Target, a C-type lysozyme inhibitor domain-containing protein: MARLVAFIAVLLTLTSYTAFADTHYKCVLTHSIQRPDGDDSAEVLNKDARVTDAGNTFTVSPDGMKTITSPELTDIIGQNNQPMKAGTANHLMYIHVQNSFVIANETEGYIYADCVKIDTK

Starting antibody Fv, numbered sequentially along each chain: VH: QVQLVQSGAEVRKPGASTKVSCKASGYKFTGHNMHWVRQAPGQGLEWMGIIEVGNGDTTYAQKLQGRVTMTRDTSTSTVYMELSSLRSEDTAVYYCARLYRHPFALFYFLGYWGQGTLVTVSS VL: QSVLTQPSSVSGTPGQRVTISCSGSSSFVGIGSVNWYQQLPGTAPKLLIYGFIFQYSGVPDRFSGSKSGTSASLAISGLQSEDEADYYCAAGDSNGTWQVFGGGTKLTVL

Predicted structure:
């Protein structure tokens, strides 16, 4: 029993140590602005924006030149018991929910949605 | 700039009614719902209810059901809270607070509050 | 509906870090986010934190929120005399059609 438990713990440690490959996506990037007078705007900036999901972080490329990496994300629950991974840095929300990645504040957001997995090898 | 300006302090006798107004400005009035929250002297915050400003639908705290009525007037950008059959324990500061619902995030909060209206119920 | 439980008071000295807890019953598990409000004496409440962890615009970085299981915490680092206030956690339903507040915590800065 003790040897089996130690062997299982070692196997779980080894599987935890072996990093899963990052998942790469092509997403539609939308820039959204909420205004007090209700004159909101939404604009598609890039239909081929790239996102890399590393599990506890994600990295976006809005234009193919600059990348932005989220802080470490933790599990939280939003409205309607919607599970998500979320973090905050510099007064910004970084959210991975369902098949979308969001970087936003209260009134302005960059939404990477309609993500399709891609092979980058 | 967003503002919520409430009507002035009131003194009422037990059994009477009070009607507090909350005038909104600086945003699309029908784009946000309004909560009412009260605070008895030296006590915590107590949620009273919400009015959905666009359609007039209301939900009230169970404790106040049957005594509270919330309405709005979209032509003056004003919400109202009326509390009837007043008792001494209804002495409180009454606040309106605007609900903000993030359109693409799954969060909401009360980001703007009125200045408060003291209603005193005394015989 | 279940009451959110907060300590009635906490205290600290300038420069210290203080935390305020907010615990809900199992009936609030998975209902959604916890928000934190500050109320200075004689004023309306002011939003500090929403969604357990997100700082509202204009709030100093020394205010932070966290979540652990069915509990939320507000932390204030670098405590200042102007932080002396009442602090409330709040939660609501999935659509924002009702709210419940914790009993409030009086923070005293010594």
């Amino acid at each position: 029993m003790a040897r089996l438990v130690a062997f299982i713990a070692v196997l779980l440690t080894l599987t935890s140590y072996t990093a899963f490959a990052d998942t790469h996506y092509k997403c539609v990037l939308t820039h959204s602005i909420q205004r007090p007078d209700g004159d909101d705007s939404a604009e598609v900036l890039n239909k081929d924006a790239r996102v890399t999901d590393a599990g506890n972080t994600f990295t976006v490329s809005p234009d193919g030149m600059k990348t932005i990496t989220s802080p470490e994300l933790t599990d939280i629950i939003g409205q309607n018991n919607q599970p998500m991974k979320a973090g905050t840095a510099n007064h910004l929300m970084y959210i991975h929910v369902q098949n979308s990645f969001v970087i936003a504040n209260e009134t302005e957001g960059y939404i990477y949605a309609d993500c399709v997995k891609i092979d980058t090898k | 700039q967003v503002q919520l300006v409430q009507s002035g302090a009131e003194v009422r006798k037990p059994g009477a009614s009070t009607k507090v107004s909350c005038k909104a400005s600086g945003y699309k009035f029908t784009g946000h719902n309004m909560h009412w929250v009260r605070q008895a002297p030296g006590q915590g915050l107590e949620w009273m209810g919400i009015i959905e400003v666009g359609n007039g639908d209301t939900t009230y705290a169970q404790k106040l059901q049957g005594r509270v009525t919330m309405t709005r007037d979209t032509s003056t950008s004003t919400v109202y809270m009326e509390l009837s059959s007043l008792r001494s324990e209804d002495t409180a500061v009454y606040y309106c607070a605007r609900l903000y619902r993030h359109p693409f995030a799954l969060f909401y909060f009360l980001g703007y509050w009125g200045q408060g209206t003291l209603v005193t119920v005394s015989s | 509906q279940s009451v959110l439980t907060q300590p009635s008071s906490v205290s600290g000295t300038p420069g210290q870090r203080v935390t305020i807890s907010c615990s809900g019953s199992s009936s609030f598990v998975g209902i959604g986010s916890v928000n934190w409000y500050q109320q200075l004496p004689g004023t309306a409440p002011k939003l500090l934190i929403y969604g357990f962890i997100f700082q509202y615009s204009g709030v100093p970085d020394r205010f932070s929120g966290s979540k652990s299981g069915t509990s939320a915490s507000l932390a204030i680092s670098g405590l200042q005399s102007e932080d002396e206030a009442d602090y409330y956690c709040a939660a609501g339903d999935s659509n924002g059609t009702w709210q419940v507040f914790g009993g409030g915590t009086k923070l005293t800065v010594l």

All structures and binding effects here are model predictions, and experiments might show otherwise.

Light-chain Gly92→Lys is predicted to bind more tightly than the starting design and becomes the running best. The CDR-L3 glycine has no lasting target contact, and lysine only brushes target Gln79 and Asn80. The benefit may be indirect: heavy-chain Phe107 now meets target Ile95 and light-chain Phe52 meets target Ile76, although heavy-chain His102 loses its hold on target Asn105 and Glu106.

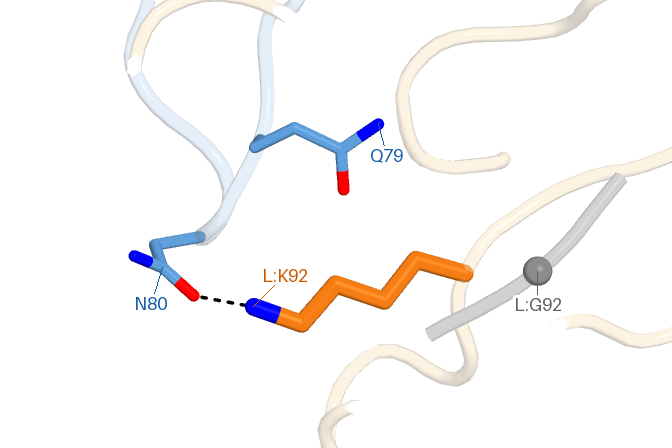
Light-chain Gly92→Lys, with the old residue in gray, the new side chain in orange, and target Gln79 and Asn80 in blue. Dashes in these pictures mark polar contacts in a single prediction; the text goes by what most predictions agree on, which may be fewer bonds.

Heavy-chain Lys28→Thr/Gly54→Asp with light-chain Ile53→Leu ranks worse than the running best. In CDR-H1, threonine hydrogen-bonds to the backbone of target Asp37, but lysine's backbone bond with target Pro36 and its contact with Gly38 disappear. In CDR-L2, leucine keeps target Ala86 and trades Gly87 for Ile76. Heavy-chain position 54 stays off the target. Either altered loop could be responsible, and the variant does not separate the mutations.

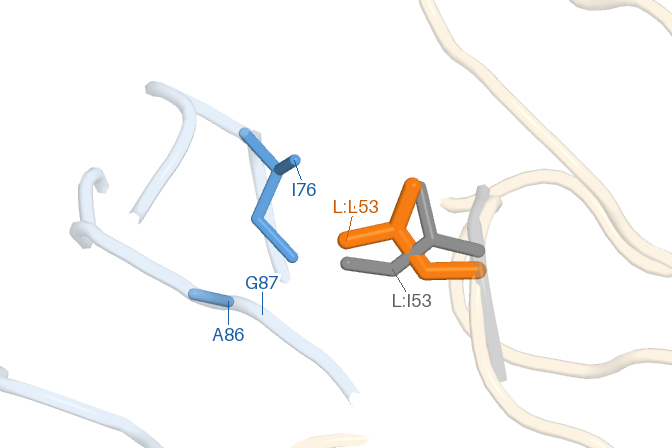
Light-chain Ile53→Leu beside target Ile76, Ala86 and Gly87.

Heavy-chain Phe107→Leu with light-chain Tyr56→Val/Ser94→Asn is predicted to bind far more weakly. The CDR-H3 phenylalanine rests against target Ile76, Gly78, Met84 and Ile95, whereas leucine only grazes Gly78. Valine gives up tyrosine's contact with target Glu106, and light-chain position 94 has no stable contact in either form. Removing aromatic rings from separate parts of the interface plausibly explains the large loss.

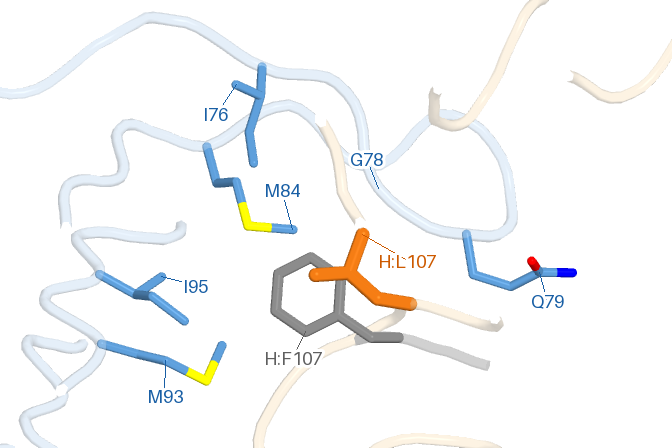
Heavy-chain Phe107→Leu among target Ile76, Gly78, Gln79, Met84, Met93 and Ile95.

Light-chain Gln55→Leu ranks about the same and is not kept. Glutamine lightly touches target His91 and Glu106, while leucine settles against His91. That closer nonpolar contact brings no evident benefit.

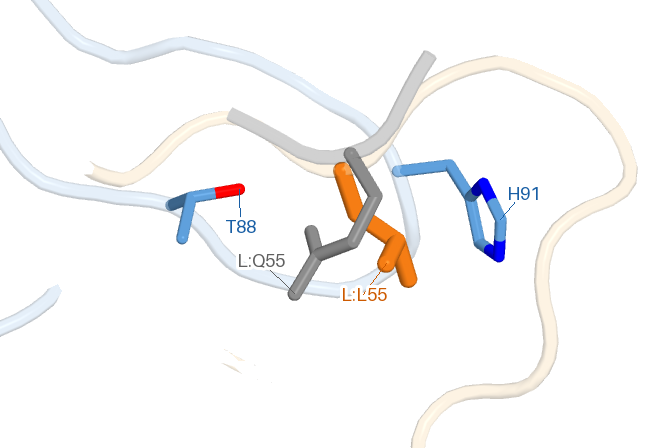
Light-chain Gln55→Leu near target Thr88 and His91.

Heavy-chain Arg98→Tyr is predicted to be tolerated, leaving the running best unchanged. Neither residue steadily engages the target in this setting. Nearby contacts appear, including heavy-chain Tyr100 against target Pro36 and heavy-chain His102 against target Glu106, without improving the ranking.

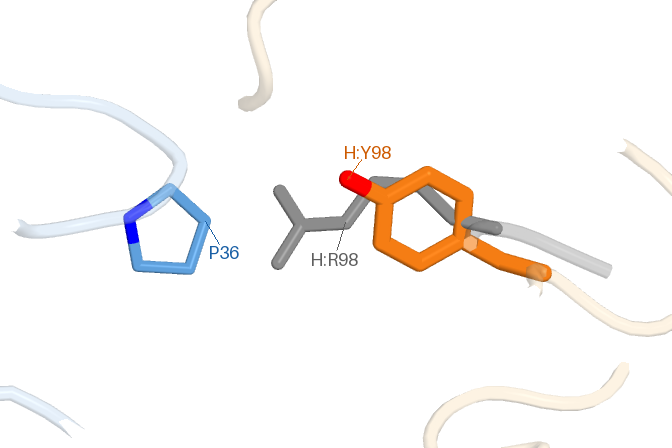
Heavy-chain Arg98→Tyr with target Pro36.

With heavy-chain Leu106→Phe, predicted binding is essentially unchanged, so leucine stays. Both residues form a backbone hydrogen bond with target Gln79 and touch target Val97. The ring also reaches target Gly78, Gln82 and Met84, which suggests that this CDR-H3 site has room for extra bulk but little need of it.

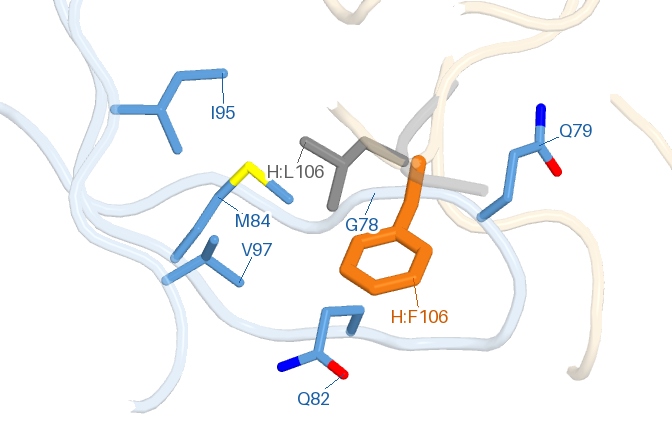
Heavy-chain Leu106→Phe among target Gly78, Gln79, Gln82, Met84, Ile95 and Val97.

Light-chain Tyr56→Glu underperforms the running best in silico. A ring lying against target Glu106 gives way to a negative charge close to that same carboxylate, so repulsion and lost packing are likely causes. The hydrogen bond from light-chain Tyr50 to target Glu106 also goes, as do CDR-H1 contacts with target Pro36.

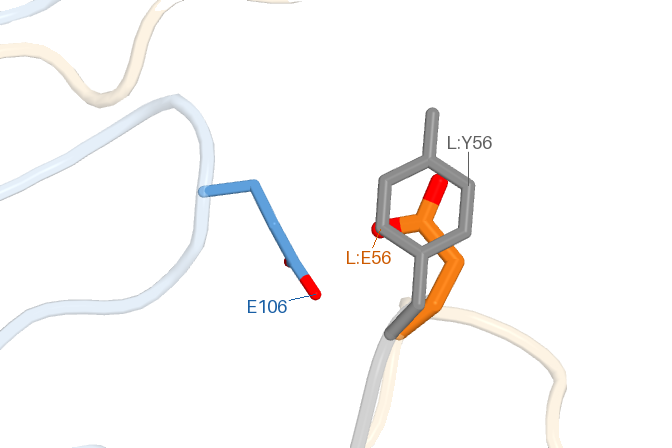
Light-chain Tyr56→Glu next to target Glu106.

Heavy-chain Arg101→Ala ranks level with the running best and is not carried forward. Arginine only skims target Gln34, and alanine makes no lasting contact. Despite its place in CDR-H3, the long charged side chain seems to contribute little.

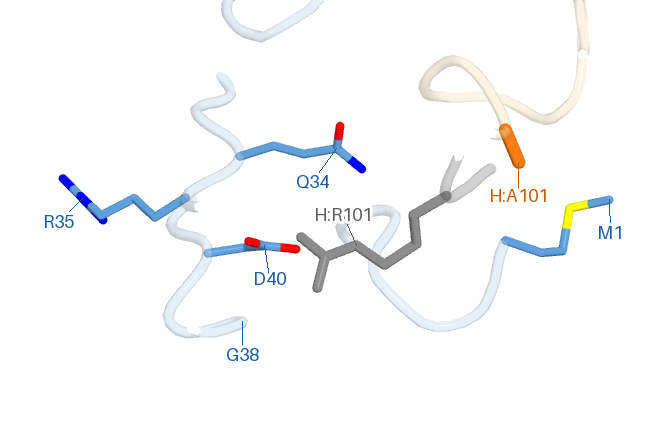
Heavy-chain Arg101→Ala with target Gln34, Arg35, Gly38 and Asp40.

Light-chain Ile53→Asn is predicted to be severely damaging. Isoleucine covers target Ala86 and Gly87, but the variant yields no reliable model of the complex, so its contacts cannot be read. One reasonable inference is that a polar amide is a poor match for this small nonpolar patch.

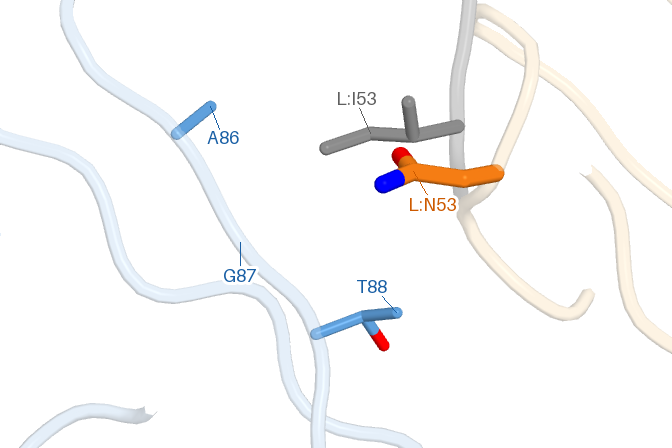
Light-chain Ile53→Asn with target Ala86, Gly87 and Thr88.

Heavy-chain His32→Phe/Tyr100→Trp with light-chain Ile53→Met ranks better and becomes the running best. Histidine has only a glancing contact with target Gln34, whereas phenylalanine lies against target Asp37 and Gly38. Tryptophan preserves tyrosine's packing against target Glu106 and its hydrogen bond to that backbone, while spreading over target Gln34, Arg35, Pro36 and Thr107. Methionine, still nonpolar, holds target Ala86 and Gly87 and extends to Thr88. Heavy-chain Tyr27 and Lys28 also shift from target Pro36 to Asp37. The broader tryptophan surface is an appealing explanation, but no mutation can take the credit alone.

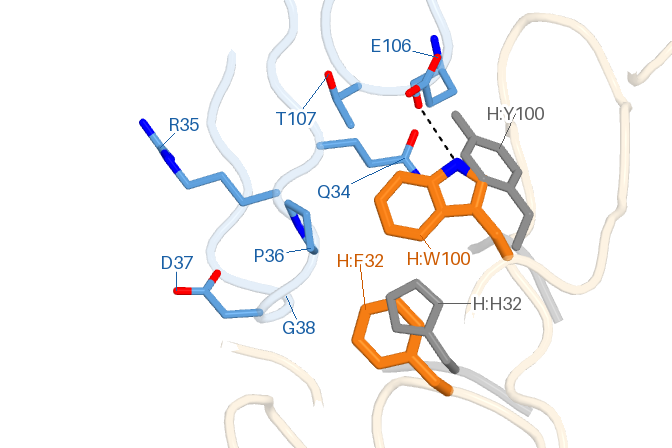
Heavy-chain Tyr100→Trp and His32→Phe with target Gln34 through Gly38, Glu106 and Thr107.

For heavy-chain Phe104→His/Tyr108→Gln with light-chain Ser57→Asn, predicted binding is weaker. Histidine keeps phenylalanine's contact with target Ile111 but loses Val102, while glutamine, like tyrosine, touches target Gln79. Asparagine retains the backbone hydrogen bond to target Glu106 but not the one made by serine's side chain. Heavy-chain Trp100 also loses part of its footprint. A more polar ring on a hydrophobic patch and a looser grip on target Glu106 may both contribute.

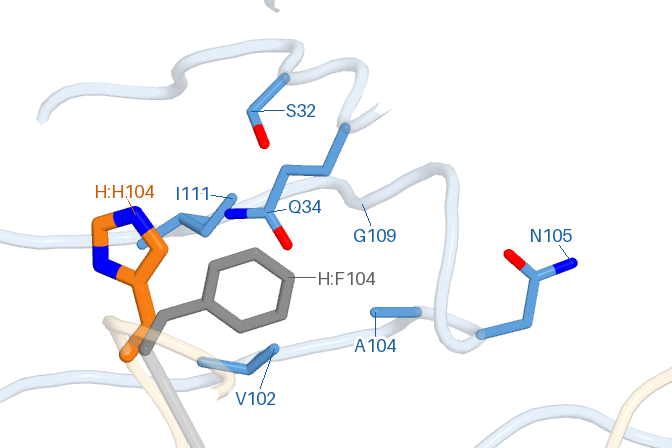
Heavy-chain Phe104→His among target residues including Val102, Ala104, Gly109 and Ile111.

Heavy-chain Pro103→Lys/Tyr108→Trp with light-chain Phe52→Ser is predicted to be neutral and is set aside. Lysine keeps proline's contact with target Gln34, adding a backbone hydrogen bond there and a salt bridge to target Asp40. Tryptophan adds a hydrogen bond to the existing contact with target Gln79, while serine loses phenylalanine's contact with target Ile76. Gains and losses may cancel, or each may be small.

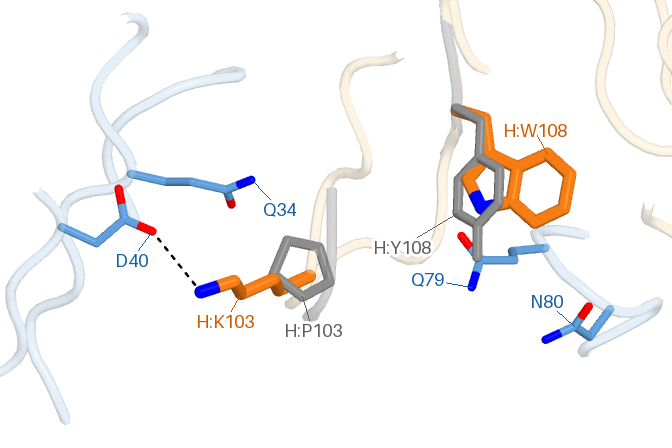
Heavy-chain Pro103→Lys/Tyr108→Trp with target Gln34, Asp40, Gln79 and Asn80.

Heavy-chain His102→Thr is predicted to bind far more tightly and becomes the running best. Threonine still touches target Met93 and Glu106, although histidine's hydrogen bond to the backbone of target Asn105 is gone. The new contacts appear next door, where heavy-chain Pro103 meets target Ala104, Glu106 and Glu108. The smaller, branched side chain probably lets CDR-H3 sit closer, which would outweigh the lost bond.

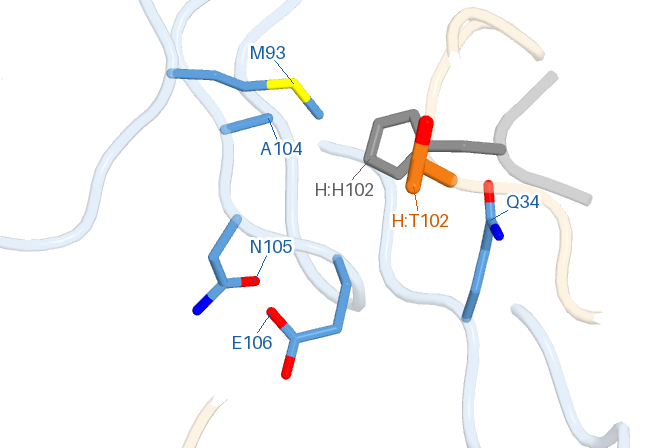
Heavy-chain His102→Thr with target Gln34, Met93, Ala104, Asn105 and Glu106.

Heavy-chain Phe32→Leu/Arg101→Tyr with light-chain Tyr56→His underperforms in silico. Leucine loses phenylalanine's contact with target Gly38, and heavy-chain Tyr27 and Lys28 let go of target Asp37. Tyrosine keeps arginine's backbone bond to target Gln34, and histidine stays against target Glu106 while adding a hydrogen bond. The loosening of CDR-H1 is a possible cause, though it cannot be assigned to one mutation.

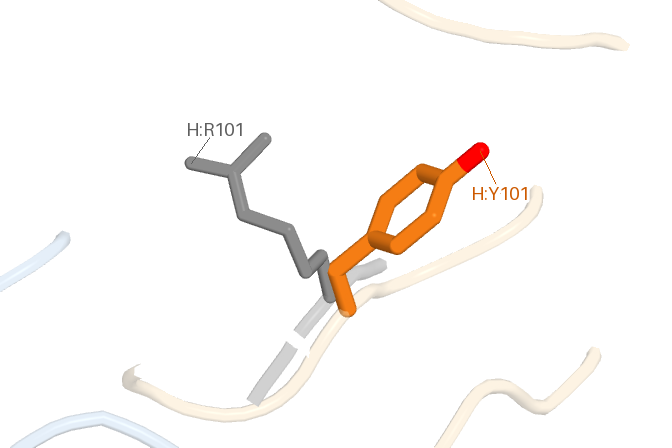
Heavy-chain Arg101→Tyr, with no target residue near enough to draw.

Heavy-chain Phe32→Pro is predicted to be tolerated but no better, so phenylalanine stays. Proline loses the contact with target Gly38, which therefore seems dispensable. Losing that contact alone is unlikely to explain the preceding variant's decline.

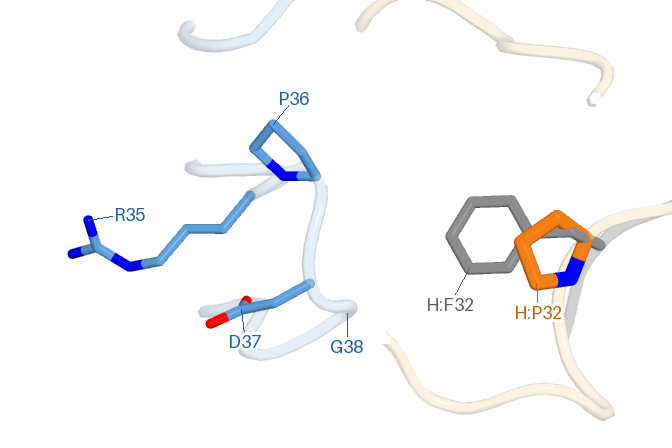
Heavy-chain Phe32→Pro near target Arg35, Pro36, Asp37 and Gly38.

Heavy-chain Phe107→Leu, now on its own, ranks worse. Phenylalanine here presses against target Met93 and Ile95, while leucine only brushes target Gly78, Gln79 and Met93. Heavy-chain Pro103 also loses its contacts with target Ala104, Glu106 and Glu108. The ring seems both to fill a hydrophobic site and to seat the loop, and its removal probably contributed to the earlier combined loss.

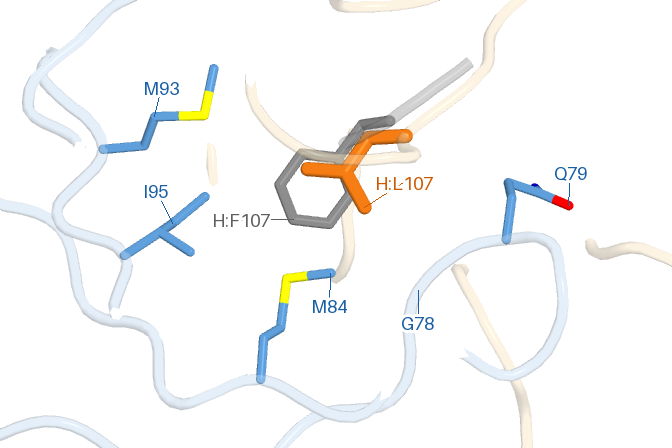
Heavy-chain Phe107→Leu with target Gly78, Gln79, Met84, Met93 and Ile95.

The overall best design carries heavy-chain His32→Phe/Tyr100→Trp/His102→Thr and light-chain Ile53→Met/Gly92→Lys. It has a confidently modelled interface and is predicted to bind far more tightly than the start.

Final sequence: VH: QVQLVQSGAEVRKPGASTKVSCKASGYKFTGFNMHWVRQAPGQGLEWMGIIEVGNGDTTYAQKLQGRVTMTRDTSTSTVYMELSSLRSEDTAVYYCARLWRTPFALFYFLGYWGQGTLVTVSS VL: QSVLTQPSSVSGTPGQRVTISCSGSSSFVGIGSVNWYQQLPGTAPKLLIYGFMFQYSGVPDRFSGSKSGTSASLAISGLQSEDEADYYCAAKDSNGTWQVFGGGTKLTVL

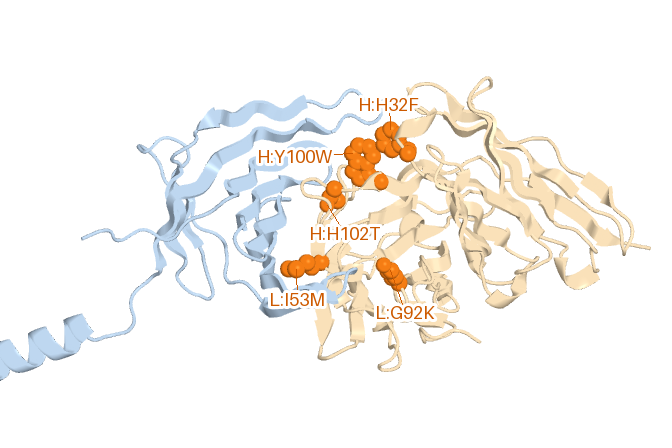
The final complex, with the target in pale blue, the binder in pale orange and the side chains changed from the start as orange spheres.

The predictions favor a binder that lays a largely hydrophobic CDR-H3 across the target's strands. On the heavy chain, that means an aromatic Phe107 against target Met93 and Ile95, and a compact Thr102 beside a closely seated Pro103. Combined variants also support, less directly, heavy-chain Phe104 against target Val102 and Ile111, and a broad heavy-chain Trp100 between target Pro36 and Glu106. On the light chain, they favor Lys92, a nonpolar side chain such as Met53 over target Ala86 to Thr88, and Tyr56 with the hydroxyl of Ser57 around target Glu106.

The predictions argue against an acidic side chain beside target Glu106, a polar amide at light-chain position 53, a smaller residue at heavy-chain position 107, and probably changes that pull CDR-H1 off the target loop from Pro36 to Gly38. Added contacts often leave the ranking unchanged, so the fit of the whole CDR-H3 loop appears to matter more than any single new bond.